# Nanobody design against a Chamaesiphon MpsC domain protein

The target is the Na+-translocating membrane potential-generating system MpsC domain-containing protein from Chamaesiphon.

Target sequence: MVNAELTVGQLERKLSQKLQALYKEKLGHRPSQITCKLFDQKVVIIIEDSITPTEQLLLATGDNRLAEQVRSNLDEAIAPYIRETIEQILEAKVEDLLIDATIETGRMAIVTVLADNPIARKIEATPKGKKLPKASAIPFS

Starting nanobody, numbered sequentially rather than by an antibody scheme: QVQLVESGGGLVQAGGSLRLSCAASGFTGDIYAMAWYRQAPGKEREWVAAIVLIGNELKYADSVKGRFTISRDNAKNTVYLQMNSLKPEDTAVYYCYVSDLRSYWGQGTQVTVSA

All structures and statements about binding here come from prediction, and none has been measured.

## The CDR1 edge and the contacts around target P53 and T54

The first trial makes the CDR1 replacement G29S, and predicted binding is essentially unchanged. Neither glycine nor serine keeps up a contact with the target, so the added hydroxyl has no evident partner. The starting sequence remains the working design.

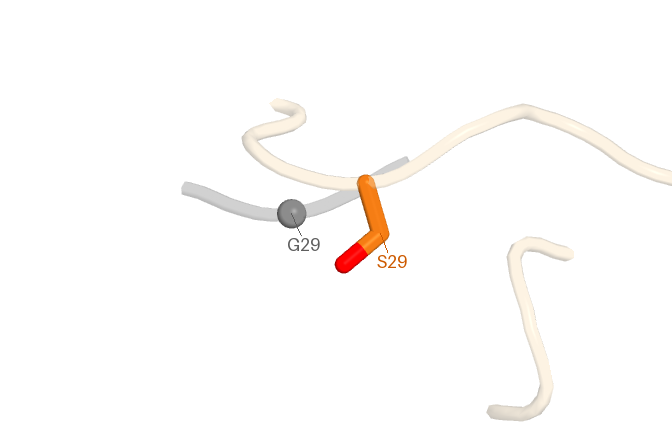
G29S is shown with no target residue near enough to draw; in the close-ups, old side chains are gray, new ones orange and target residues blue. Here and below, any dashes link polar atoms that lie close in one sampled model; the text counts only contacts that most of the models share.

With S99K in CDR3, predicted affinity decreases. The serine only grazes target T54, and the lysine variant has no reliably modelled binding position. A long, charged side chain may be hard to accommodate here, and serine stays.

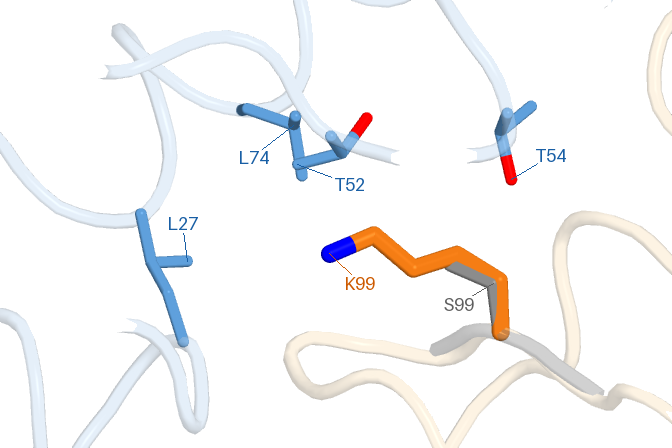
S99K, overlaid on the earlier design's pose, is shown with target L27, T52, T54 and L74.

Y97I, also in CDR3, is predicted to impair binding. The tyrosine rests against target P53 and hydrogen-bonds to both the backbone and side chain of T54, whereas the isoleucine variant cannot be placed with confidence. Isoleucine is hydrophobic but lacks the ring and hydroxyl, which probably explains the loss. Tyrosine is retained.

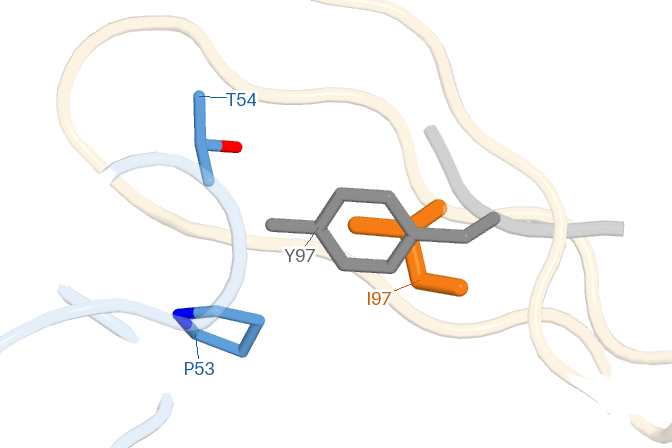
Y97I is shown with target P53 and T54.

For S103D in CDR3, the predicted effect is positive. Serine merely brushes target L27 and P53, while aspartate lies against P53 and its backbone hydrogen-bonds to that of L27. Because this bond joins main chains, the side chain may act indirectly, by favoring a suitable loop shape. Elsewhere, binder K59 gains contact with target T61 and binder I54 loses target Q69. S103D enters the working design.

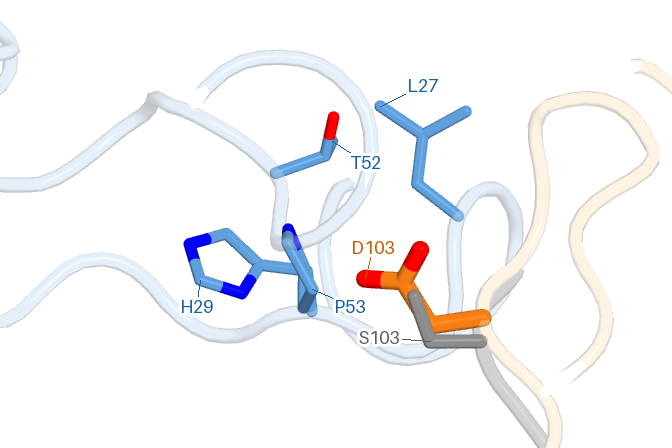
S103D is shown with target L27, H29, T52 and P53.

Y97R makes predicted binding much weaker and is discarded. The tyrosine's contacts with target P53 and T54 give way to an uncertain binding position. Arginine can donate hydrogen bonds, but like isoleucine it apparently cannot substitute for a rigid ring with a polar tip.

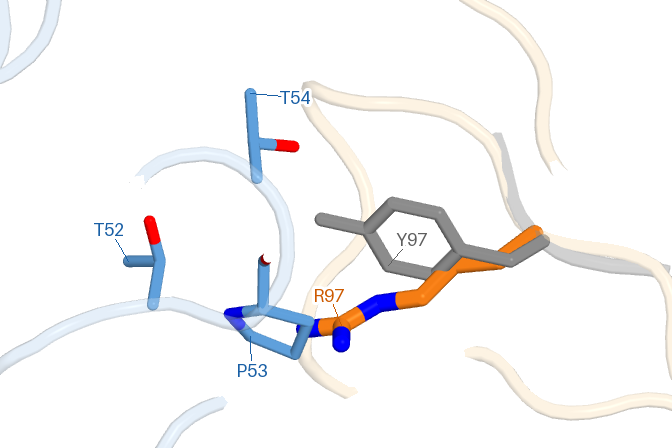
Y97R, overlaid on the earlier design's pose, is shown with target T52, P53 and T54.

## The target helices and the loop at L27

The next trial combines CDR2 and CDR3 replacements, V52I/S99N, and predicted affinity increases. Binder I52 meets target L58 as valine did, perhaps filling the hydrophobic space more fully. Binder S99, which in the working design hydrogen-bonds to target T54, becomes an asparagine that sits against it, while binder Y37 loses its hydrogen bond to the target P53 backbone. These contacts do not readily explain the gain, and neither replacement can be credited alone. Both are carried forward.

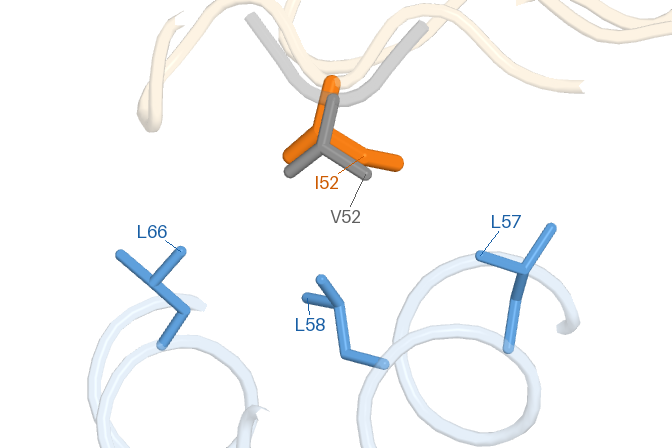
V52I is shown with target L57, L58 and L66.

L101N/D103R, both in CDR3, is predicted to be very harmful. Binder L101 has been lying against target N73 and L74, and D103 against P53 with its backbone bond to L27, but the variant finds no dependable pose. Losing a hydrophobic side chain, introducing a bulky positive one, or both could be responsible. The pair is dropped.

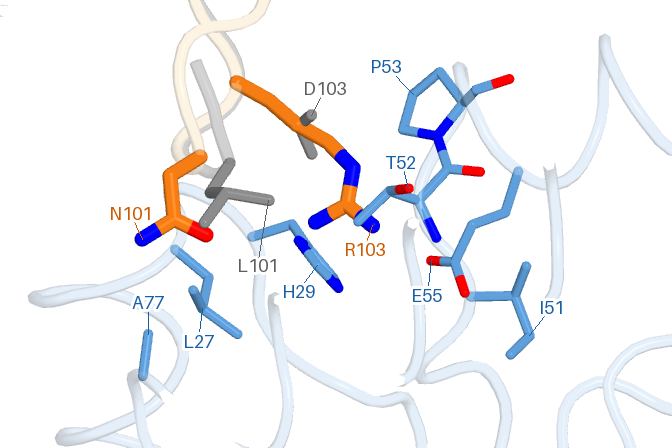
L101N/D103R, overlaid on the earlier design's pose, is shown with target L27, H29, I51, T52, P53, E55 and A77.

Y32K in CDR1 has a negative predicted effect. Tyrosine covers target V70 and hydrogen-bonds to N73, whereas lysine makes only glancing contact with N73. Binder I54 picks up target V70, but binder N99 and L101 lose target T54 and N73, respectively. The ring seems better suited to this helix surface than a flexible, charged chain, and it stays.

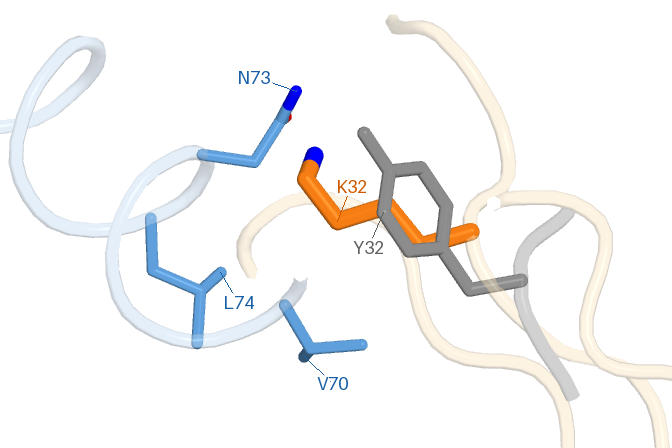
Y32K is shown with target V70, N73 and L74.

With D103A, predicted affinity decreases sharply. Alanine still touches target P53, but the backbone bond to L27 disappears, supporting the idea that aspartate helps to position the loop. Binder Y32 and L101 also lose their interactions with target N73. New contacts, from binder I52 to target L66 and a hydrogen bond from binder N99 to target T54, evidently do not compensate. Aspartate is kept.

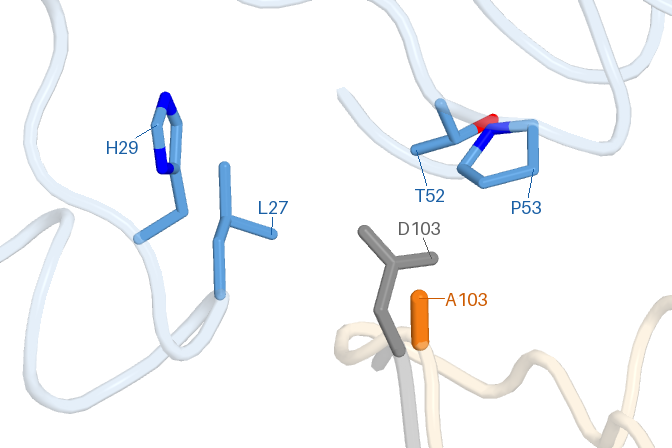
D103A is shown with target L27, H29, T52 and P53.

## CDR2 near target D63 and the CDR3 contacts

K59G/Y97L is predicted to impair binding severely. Binder K59, in CDR2, lies along target L57 and T61 and forms a salt bridge with D63, while Y97 engages target P53 and T54. With both replaced, the model settles on no clear arrangement. The earlier trials at position 97 suggest that losing tyrosine contributes, so the cost of removing the lysine is unknown. Neither replacement is adopted.

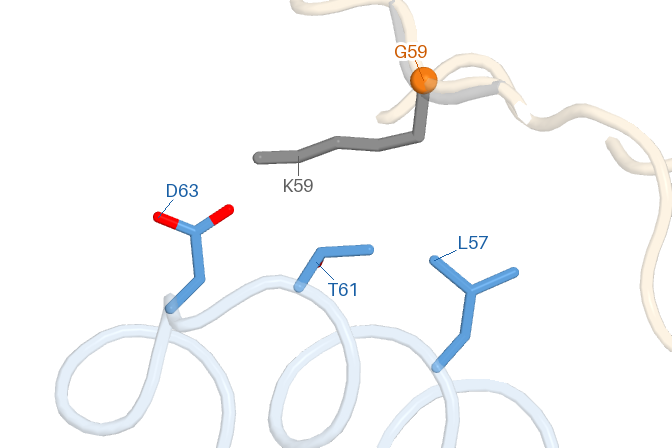
K59G, overlaid on the earlier design's pose, is shown with target L57, T61 and D63.

For L101R/D103E, the predicted effect is strongly negative. The leucine's contacts with target N73 and L74 and the aspartate's with L27 and P53 are succeeded by a poorly defined complex. Glutamate preserves the charge but is longer, and arginine brings charge toward hydrophobic L74. Either could disrupt the fit, and the working design stands.

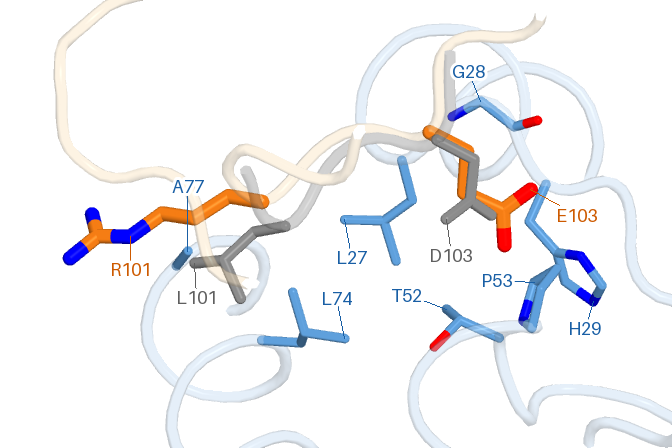
L101R/D103E is shown with target L27, G28, H29, T52, P53, L74 and A77.

## CDR1 and CDR3 between target E25 and L74

A33V/R102K is predicted to improve binding. In CDR1, valine makes full contact with target T54, which alanine scarcely reaches. In CDR3, lysine preserves the arginine's hydrogen bond to the target E25 backbone and its contact with L27, and also lies along K26 and G28. Binder K59 loses target L57. Closer packing at either site could explain the gain, and both replacements join the working design.

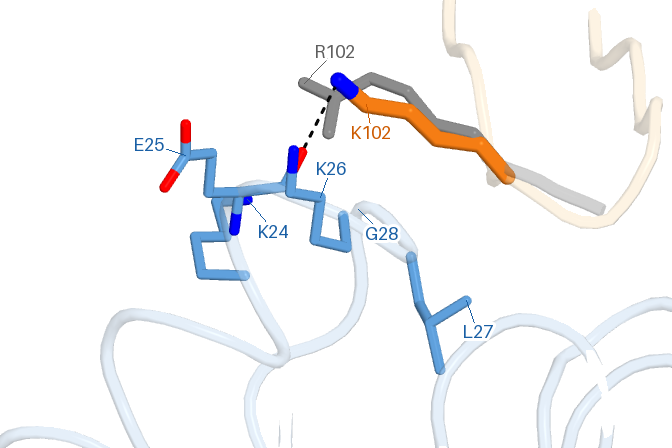
R102K is shown with target K24, E25, K26, L27 and G28.

Under I54V/L101A, predicted binding is far weaker. In CDR2, valine maintains the isoleucine's contact with target L66. In CDR3, however, the leucine's packing against target N73 and L74 dwindles to a faint touch on L27 and L74, although binder Y37 regains its bond to the target P53 backbone. Lost hydrophobic bulk at position 101 is the likelier cause, but this trial does not isolate it. The pair is set aside.

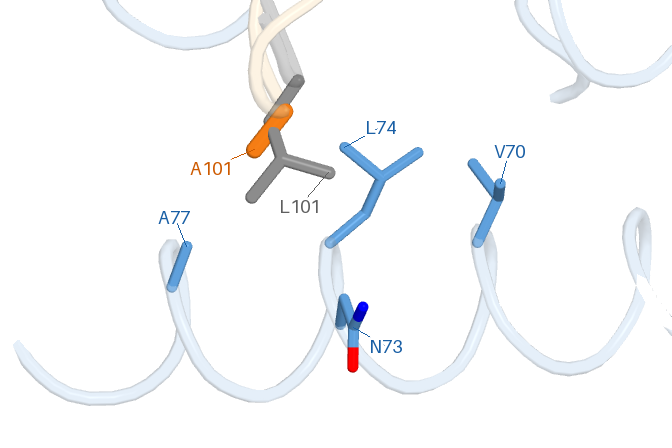
L101A is shown with target V70, N73, L74 and A77.

Y32R/A35M, both in CDR1, is predicted to be very harmful. Binder Y32 has been engaging target V70 and N73, with A35 just reaching target L57, and the variant has no convincing pose. Arginine may share the shortcomings of lysine at position 32, and methionine may crowd the interface. Neither is kept.

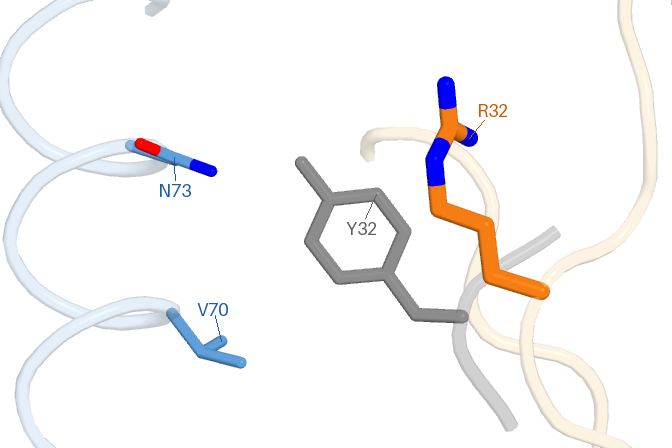
Y32R, overlaid on the earlier design's pose, is shown with target V70 and N73.

D103G causes a large decrease in predicted affinity and is not retained. Aspartate provides the backbone bond to target L27 and contact with P53, while the glycine variant cannot be positioned reliably. Glycine has the backbone atoms needed for that bond, so the result again suggests that the side chain helps hold the loop in place.

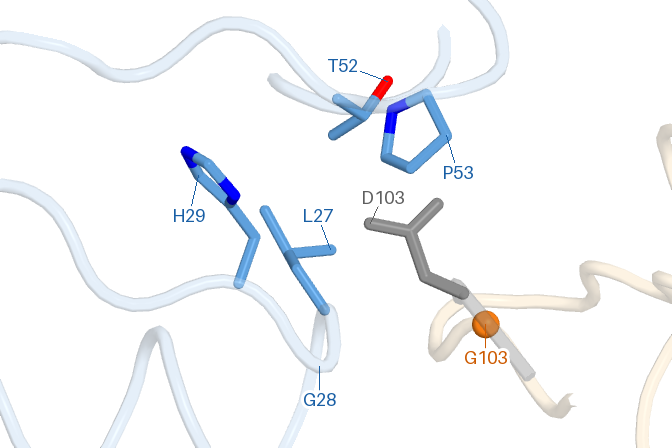
D103G is shown with target L27, G28, H29, T52 and P53.

## The complete interface

The best design carries A33V/V52I/S99N/R102K/S103D. Its predicted binding is much stronger than that of the starting nanobody, although the interface is modelled with only moderate confidence.

Final sequence: QVQLVESGGGLVQAGGSLRLSCAASGFTGDIYVMAWYRQAPGKEREWVAAIILIGNELKYADSVKGRFTISRDNAKNTVYLQMNSLKPEDTAVYYCYVNDLKDYWGQGTQVTVSA

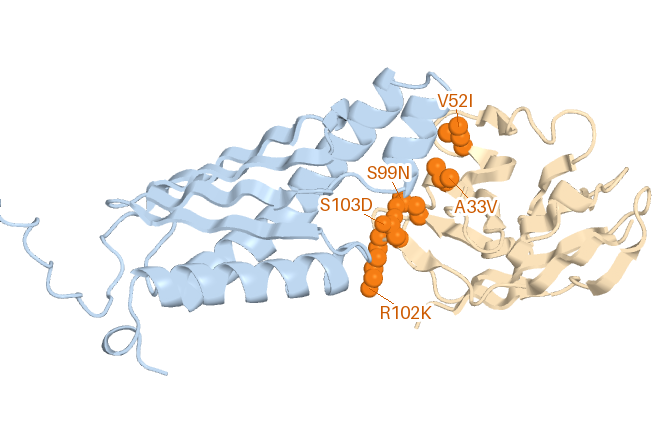
The final complex shows the target in pale blue and the binder in pale orange, with side chains that differ from the start as orange spheres.

The predictions favor tyrosine at binder position 97, against target P53 and T54, and at position 32, against target V70 and N73, each offering a ring and hydrogen bonding. They also favor aspartate at binder position 103, where the backbone pairs with target L27. Leucine appears to suit position 101, beside target L74, though it is only ever replaced alongside another residue.

Around these positions, the predictions favor modest adjustments, each supported only as part of a pair: binder V33 and N99 at target T54, I52 at target L57 and L58, and K102 along the target's E25 to G28 stretch. Binder W47, A50, I54 and K59 meet the target surface formed by L57, T61 and L66, and W105 adds contact with P53.

The predictions argue against exchanging either tyrosine for the aliphatic or basic residues tried, placing lysine at binder position 99, or trimming position 103 to alanine or glycine. Small, polar or charged residues at position 101 are likewise suspect.